# Fitting a nanobody to a FlgD Ig-like domain

The starting design is a 113-residue nanobody that lies across the strands and adjoining loops of its target, a bacterial FlgD Ig-like domain-containing protein.

Target sequence: MKRYAWAVLGLGLRAAGAAVSGAWGQTPPPVVELKQNYPNPFNPATTIPFALSGELFANGHRPRVTLKIYNVLAQLVVVPILQGTGEPLDNLELTCSSPSGCAYSAYWDGNVPRTGEQAASGVYLYQLTVDGRRYTKKMIVMK

Starting nanobody: DVQLVESGGGLVQPGGSLRLSCAASESIFGDELMAWYRQGPGEQRELVAVIMSDGFTLYADSVKGRFTISRDNAKNMVYLLMSNLRPEDTAVYYCNRGLDGPWGQGTQVTVSS

Predicted complex (target, then binder):
Amino acid sequence: MKRYAWAVLGLGLRAAGAAVSGAWGQTPPPVVELKQNYPNPFNPATTIPFALSGELFANGHRPRVTLKIYNVLAQLVVVPILQGTGEPLDNLELTCSSPSGCAYSAYWDGNVPRTGEQAASGVYLYQLTVDGRRYTKKMIVMK
Amino acid sequence: DVQLVESGGGLVQPGGSLRLSCAASESIFGDELMAWYRQGPGEQRELVAVIMSDGFTLYADSVKGRFTISRDNAKNMVYLLMSNLRPEDTAVYYCNRGLDGPWGQGTQVTVSS
Repeated sequence: MKRYAWAVLGLGLRAAGAAVSGAWGQTPPPVVELKQNYPNPFNPATTIPFALSGELFANGHRPRVTLKIYNVLAQLVVVPILQGTGEPLDNLELTCSSPSGCAYSAYWDGNVPRTGEQAASGVYLYQLTVDGRRYTKKMIVMK
Repeated sequence: DVQLVESGGGLVQPGGSLRLSCAASESIFGDELMAWYRQGPGEQRELVAVIMSDGFTLYADSVKGRFTISRDNAKNMVYLLMSNLRPEDTAVYYCNRGLDGPWGQGTQVTVSS
């Protein structure tokens, strides 16, 4: 789709051709989609969904995924767990048997490991990192 | 992979103003968060300001009322307007599209009488 330098060399130029093109009237699904947490606002726990398209797993690749939750001072609050396995999302290799991709969820019970206390009311930021690419959204704790 | 280039730093007297610029090599439309950080001599890097794609902003307490973050998605630019500068604002300032590294070279701001 993107490999026409376009009218650069055209004698008798034709309608835009495509080799790796997306649909012109539609946006293709993102390779990584970080979704809004639910509930939001939340107390005390929330689920953070994200999706990885099948192309991330091409050629046997296993993407490495980190999810971190920060306060408004950009201080790390917690690394939540992958729902279903209980493993912390800290450079975790994920697998997917579906050619179209897989959906995942992180879970945070609202506890702050450093203090042993529940998170205070306020805005928090969560950042998903997939093979070094970063995606960020905000969420709200409301006690 | 988007490259970010910081500019606009320099030497300024206390009470002065500077505007820092962050130029992105690609569109920042899809980036939910853009931020400025700073690292003073012998100090840890700290968050200065955040702007989210919906216009939400956050500031460190030490700069509230003096600094203003803004973004221009059409120009792929993020700005930090710094006013009423103090010697403790002396630092290398970094633009970032996330909450951790990697970090660029930054732009030096020196506030000295």

Numbering runs sequentially along each chain, without an antibody scheme. The binder's CDR3 loop meets target Tyr70, Leu125, Gln127 and Arg134. CDR1 and CDR2 cover target Thr136 through Lys138, while framework Leu47 rests against target Leu73 and Ala74. All structures and binding outcomes here are computed, not measured.

## CDR3 beside target Arg134

The first design is D100F. Binder Asp100 forms a salt bridge and a backbone hydrogen bond with target Arg134, and also hydrogen-bonds to Gln127. The predicted outcome, compared with the starting sequence, is a large loss. No reliable pose emerges, plausibly because phenylalanine cannot replace the carboxylate's polar interactions.

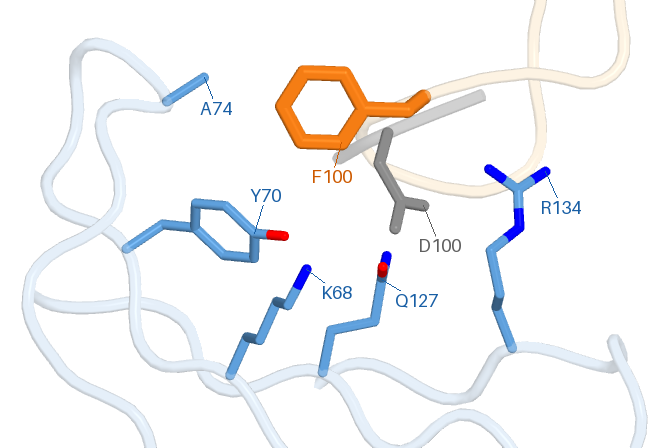
D100F near target Gln127 and Arg134, with the old side chain gray, the new one orange and target residues blue. The close-ups each come from a single predicted structure, whose polar contacts are dashed; only those that persist from model to model count as bonds in the text.

G98E+L99I changes binder Gly98, which grazes target Gln127 and Arg134, and binder Leu99, which nestles against target Tyr70, Leu125 and Gln127. This design is predicted to perform far worse than the parent sequence, meaning the best so far. Its placement is uncertain. Glutamate may crowd the loop, but the pair leaves either swap suspect.

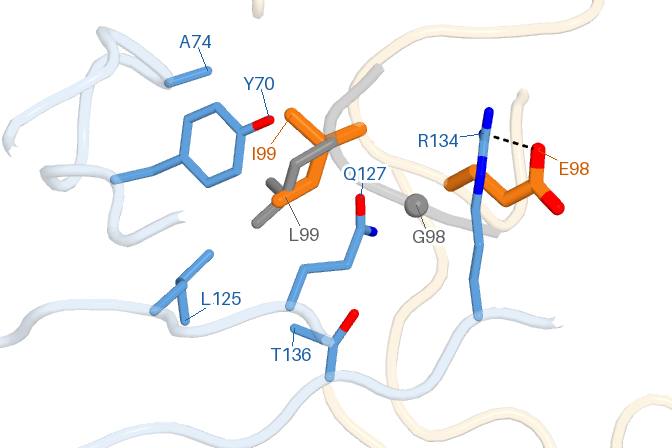
G98E+L99I near target Tyr70, Leu125, Gln127 and Arg134.

D100L replaces the aspartate that holds target Gln127 and Arg134, and yields a far looser binder in the model. It finds no dependable position. Leucine is close to aspartate in size, so lost polarity is a likelier cause than bulk.

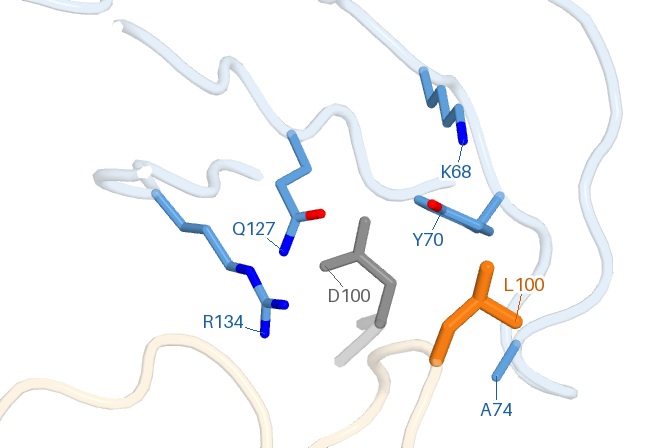
D100L near target Lys68, Gln127 and Arg134.

## CDR2 and CDR3 across the sheet

M52L+P102Y alters binder Met52, which lies against target Lys137 and Lys138, and binder Pro102, which skims target Arg134. Here's what the pair does: it raises predicted affinity sharply, and this design becomes the parent sequence.

The pose shifts. Leu52 meets target Thr136 and Lys137, while Tyr102 still only skims Arg134. Binder Leu58 reaches target Leu125, binder Gly98 gains a backbone hydrogen bond to target Gln127, and binder Leu99 trades target Leu125 for Ala74. Binder Glu32 and Asn96 lose their respective contacts with target Thr136 and Arg134. Better overall seating may explain the gain, though neither swap can claim it alone.

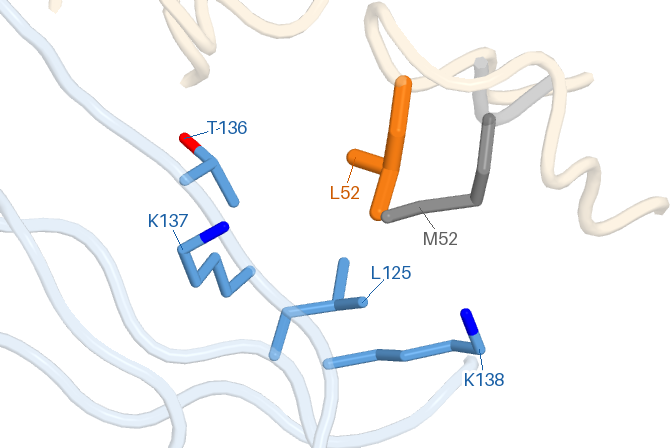
M52L near target Thr136, Lys137 and Lys138.

L58Y enlarges a binder leucine touching target Val72 and Leu125. We'd expect binding to be weaker than the parent sequence's. Tyrosine keeps Val72 but exchanges Leu125 for Leu73, suggesting that the ring fits this hydrophobic patch less well.

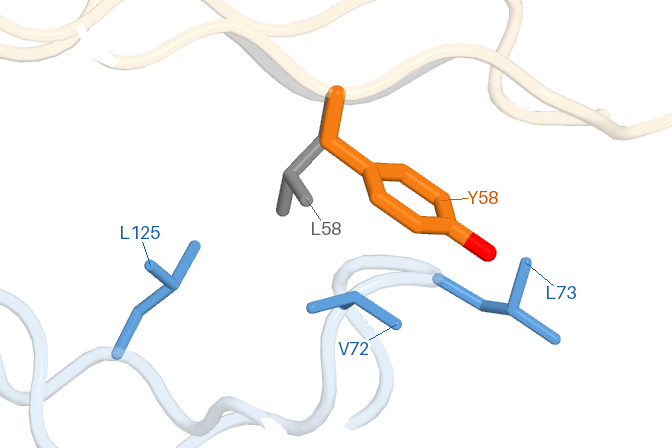
L58Y near target Val72, Leu73 and Leu125.

L99I+Y102L changes the leucine against target Tyr70 and Ala74 and the tyrosine grazing target Arg134. The modelled binder engages about as tightly as the parent sequence, which stays in place. Ile99 keeps the same partners, and Leu102 makes no lasting contact. Binder Glu32 picks up target Arg134, and binder Asp100 hydrogen-bonds to target Tyr70. Isoleucine seems tolerable here, which points toward G98E in the earlier pair, although the background differs.

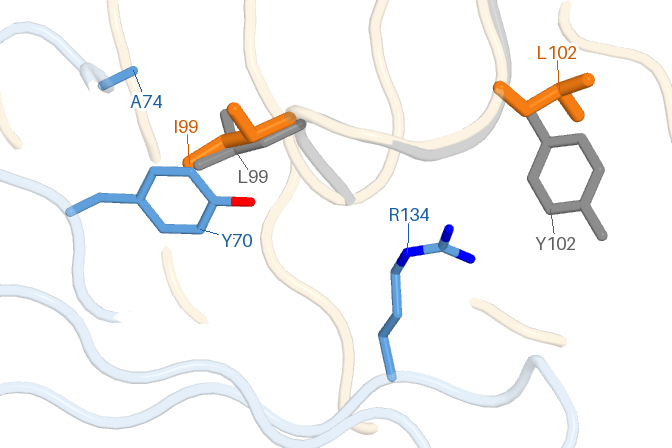
L99I+Y102L near target Tyr70, Ala74 and Arg134.

L99M puts a longer side chain at the same contact with target Tyr70 and Ala74. Compared with the parent sequence, the computed outcome is a heavy loss. No convincing complex forms, so the site may prefer a compact, branched side chain.

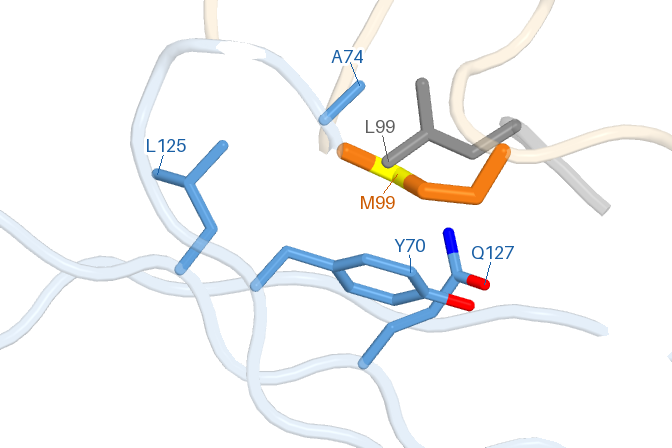
L99M near target Tyr70 and Ala74.

L58V+D100V shortens the leucine on target Val72 and Leu125 and replaces binder Asp100, now salt-bridged to target Lys68 and Arg134 and hydrogen-bonded to Gln127. The design performs far worse in the prediction. Val58 keeps only Val72, and Val100 hardly reaches Arg134. Binder Glu32 bridges to that arginine, but binder Arg97 brings a like charge close. Lost packing and poorer charge pairing may both contribute.

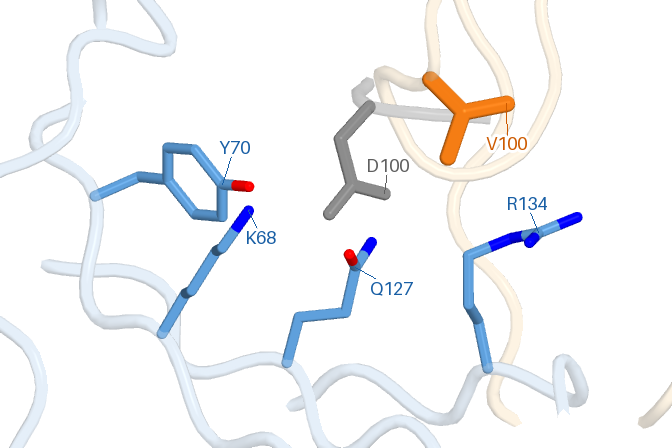
D100V near target Lys68, Gln127 and Arg134.

## Along the strand around target Thr136

L33T makes a polar residue of the binder leucine resting on target Thr136. It yields a much looser predicted binder. Thr33 hydrogen-bonds to Thr136 and the pose shifts: binder Asp100 gains a hydrogen bond to target Tyr70, while binder Leu99 leaves target Ala74. The new bonds apparently do not repay the lost packing.

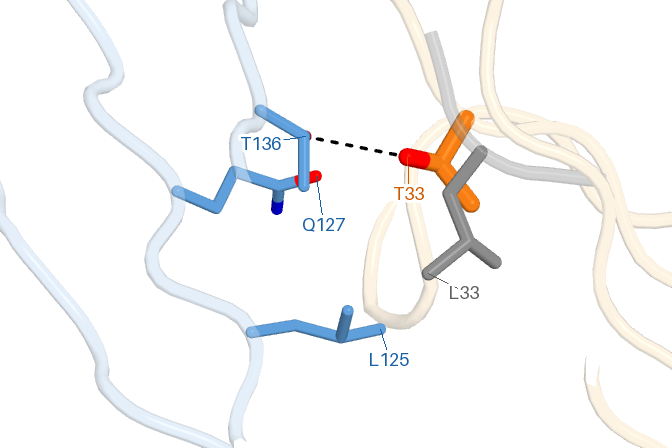
L33T near target Leu125, Gln127 and Thr136.

D100L returns on the current parent sequence, where the aspartate holds target Lys68, Gln127 and Arg134. The swap lowers computed affinity steeply. The binder has no settled placement, again suggesting that this basic patch needs an acidic partner.

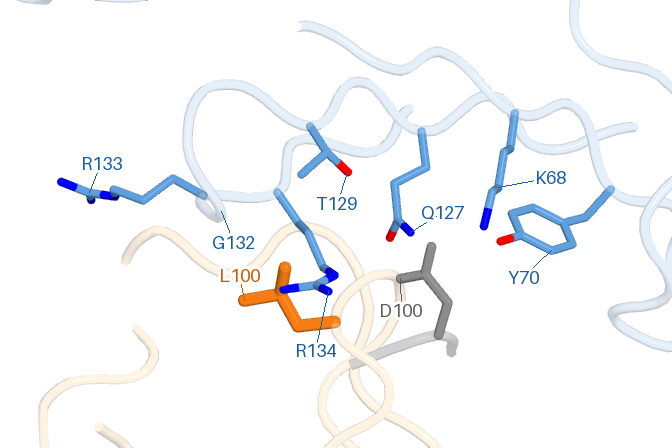
D100L laid onto the earlier design's pose, near target Lys68, Gln127 and Arg134.

L33M+L52F changes leucines that both touch target Thr136, with binder Leu52 also reaching target Lys137. We'd expect far weaker binding than the parent sequence's. The model cannot place this design reliably, perhaps because the larger side chains crowd the strand.

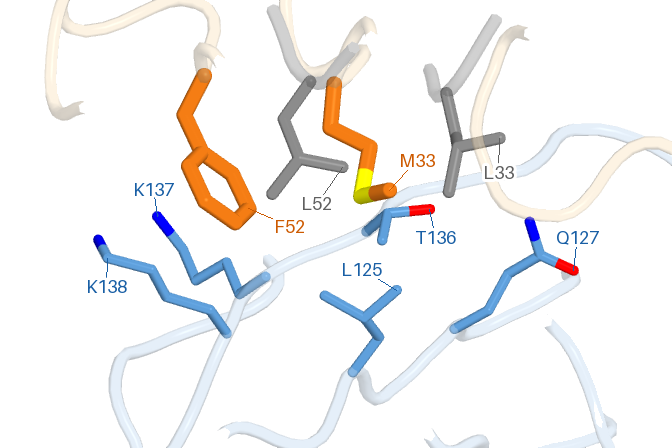
L33M+L52F near target Thr136, Lys137 and Lys138.

F29S+R97Q alters binder Phe29, which brushes target Arg133, and binder Arg97, which has no consistent partner. The design is predicted to engage more tightly, and both swaps join the parent sequence. Ser29 makes no lasting contact, Gln97 grazes target Arg134, and binder Leu52 releases target Lys137. These contacts do not explain the gain, though removing a positive charge near a basic surface could help.

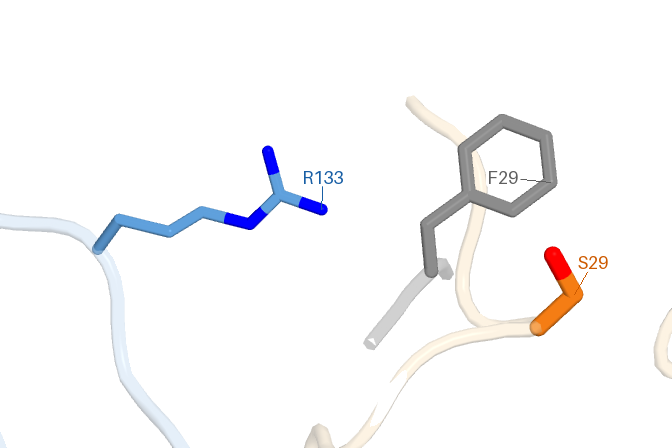
F29S near target Arg133.

## CDR1, CDR2 and the patch at target Val123

L33F+F56M replaces the leucine on target Thr136 and the phenylalanine against target Val123 and Lys138. The predicted outcome is a large loss against the new parent sequence. With no trustworthy pose, crowding at binder position 33 and the missing ring at 56 are both possible causes.

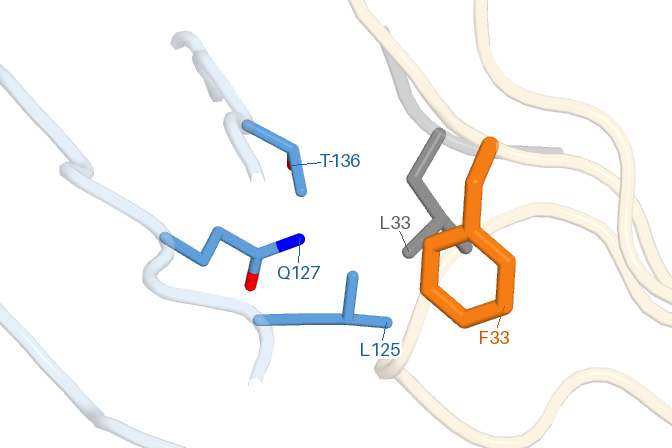
L33F near target Leu125, Gln127 and Thr136.

E32P+F56M removes that same ring from target Val123 and Lys138, along with binder Glu32, now salt-bridged to target Arg133. The modelled design performs far worse, and its position is unresolved. F56M is common to both losses, but proline could also distort CDR1.

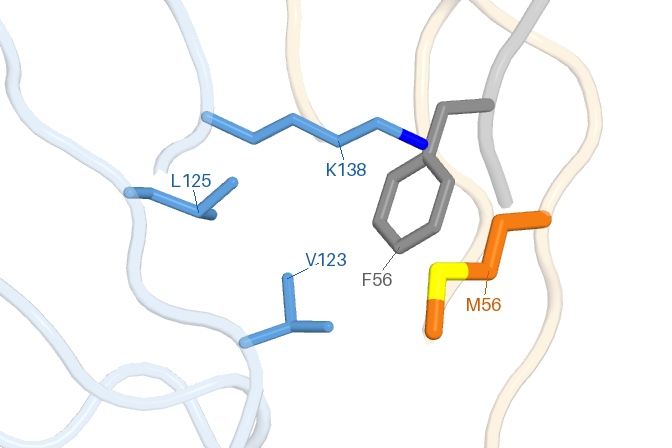
F56M near target Val123, Leu125 and Lys138.

F56W+L58Y enlarges the ring on target Val123 and Lys138 and the leucine on target Val72. It yields a binder predicted to roughly match the parent sequence, and is not carried forward. Trp56 keeps its partners and adds target Leu125, while Tyr58 stays on Val72. Since L58Y alone hurts in an earlier background, tryptophan may be offsetting a cost.

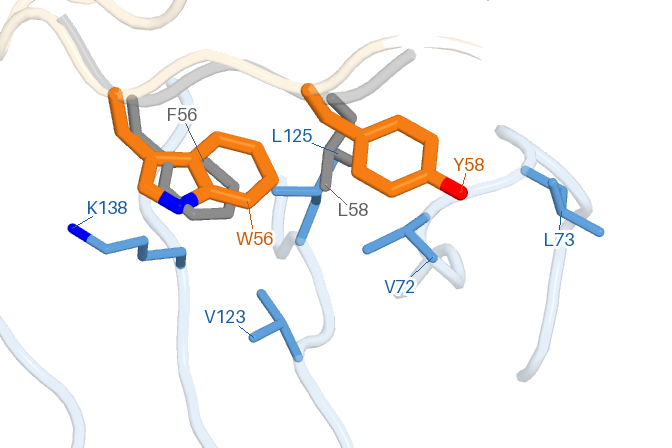
F56W+L58Y near target Val72, Val123, Leu125 and Lys138.

## The rim from target Gly132 to Lys138

Y102R puts a positive charge in place of a tyrosine that lightly touches target Gly132 and Arg134. Here's what it does: it cuts predicted affinity severely. Arg102 finds no stable partner, and binder Gly98 loses its backbone hydrogen bond to target Gln127, although binder Leu52 regains target Lys137. Leucine appears tolerated at this position, so repulsion from the target's arginines is a plausible cause.

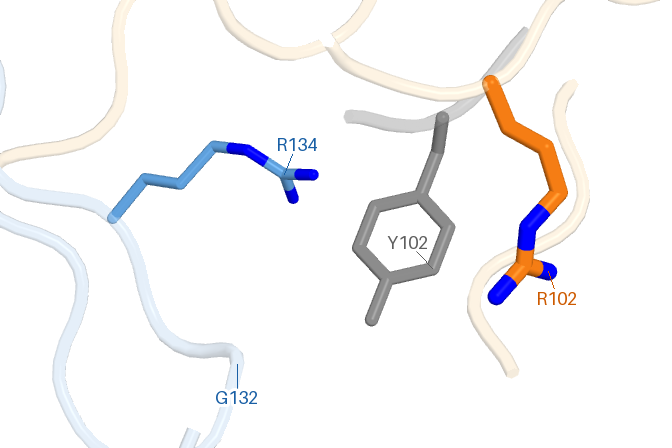
Y102R near target Gly132 and Arg134.

L33N+L52F changes binder Leu33, on target Thr136, and binder Leu52, which now sits against target Leu125, Thr136 and Lys138. We'd expect binding to be much weaker than the parent sequence's. No clear pose forms. Asparagine may give up useful nonpolar packing and phenylalanine may be too bulky, but their effects cannot be separated.

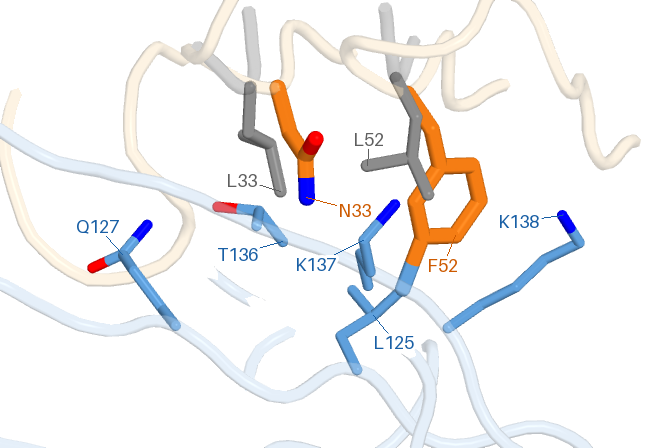
L33N+L52F near target Leu125, Thr136 and Lys138.

E32V puts a small nonpolar side chain in place of the binder glutamate that bridges to target Arg133. The binder bearing it is predicted to engage more tightly than the parent sequence does, and the swap is kept. Val32 only grazes target Arg134, but neighboring binder Asp31 now lies against target Lys137 and forms a salt bridge with it. The swap may let CDR1 settle more favorably along the strand.

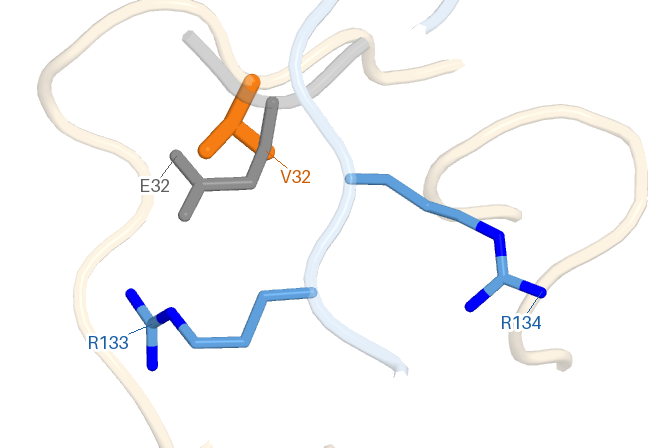
E32V near target Arg133 and Arg134.

## The whole interface

The best design overall carries F29S+E32V+M52L+R97Q+P102Y. It is predicted to bind far better than the starting nanobody, and its interface is modelled with confidence.

Final nanobody: DVQLVESGGGLVQPGGSLRLSCAASESISGDVLMAWYRQGPGEQRELVAVILSDGFTLYADSVKGRFTISRDNAKNMVYLLMSNLRPEDTAVYYCNQGLDGYWGQGTQVTVSS

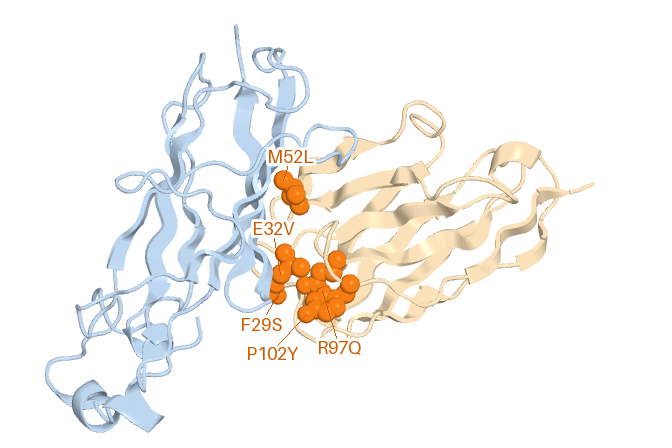
The final complex, with the target pale blue, the binder pale orange and side chains that differ from the start shown as orange spheres.

The predictions favor a binder that meets this target's basic residues with acidic ones. Binder Asp100 is the clearest case, pairing with target Lys68 and Arg134 while hydrogen-bonding to Tyr70 and Gln127. Binder Asp31 and Asp54 bridge to target Lys137 and Lys138 respectively, though neither is tested by a swap.

Between those charges, the models favor closely fitted hydrophobic side chains: binder Leu33 and Leu52 around target Thr136, binder Leu58 on target Val72, and leucine or isoleucine at binder position 99 against target Tyr70 and Ala74. Paired swaps also suggest keeping an aromatic ring at binder position 56, over target Val123 and Lys138, and glycine at 98, beside target Gln127. The changes to avoid, by these predictions, are a hydrophobic replacement for binder Asp100, a polar residue at 33, methionine at 99, and added positive charge near target Arg134.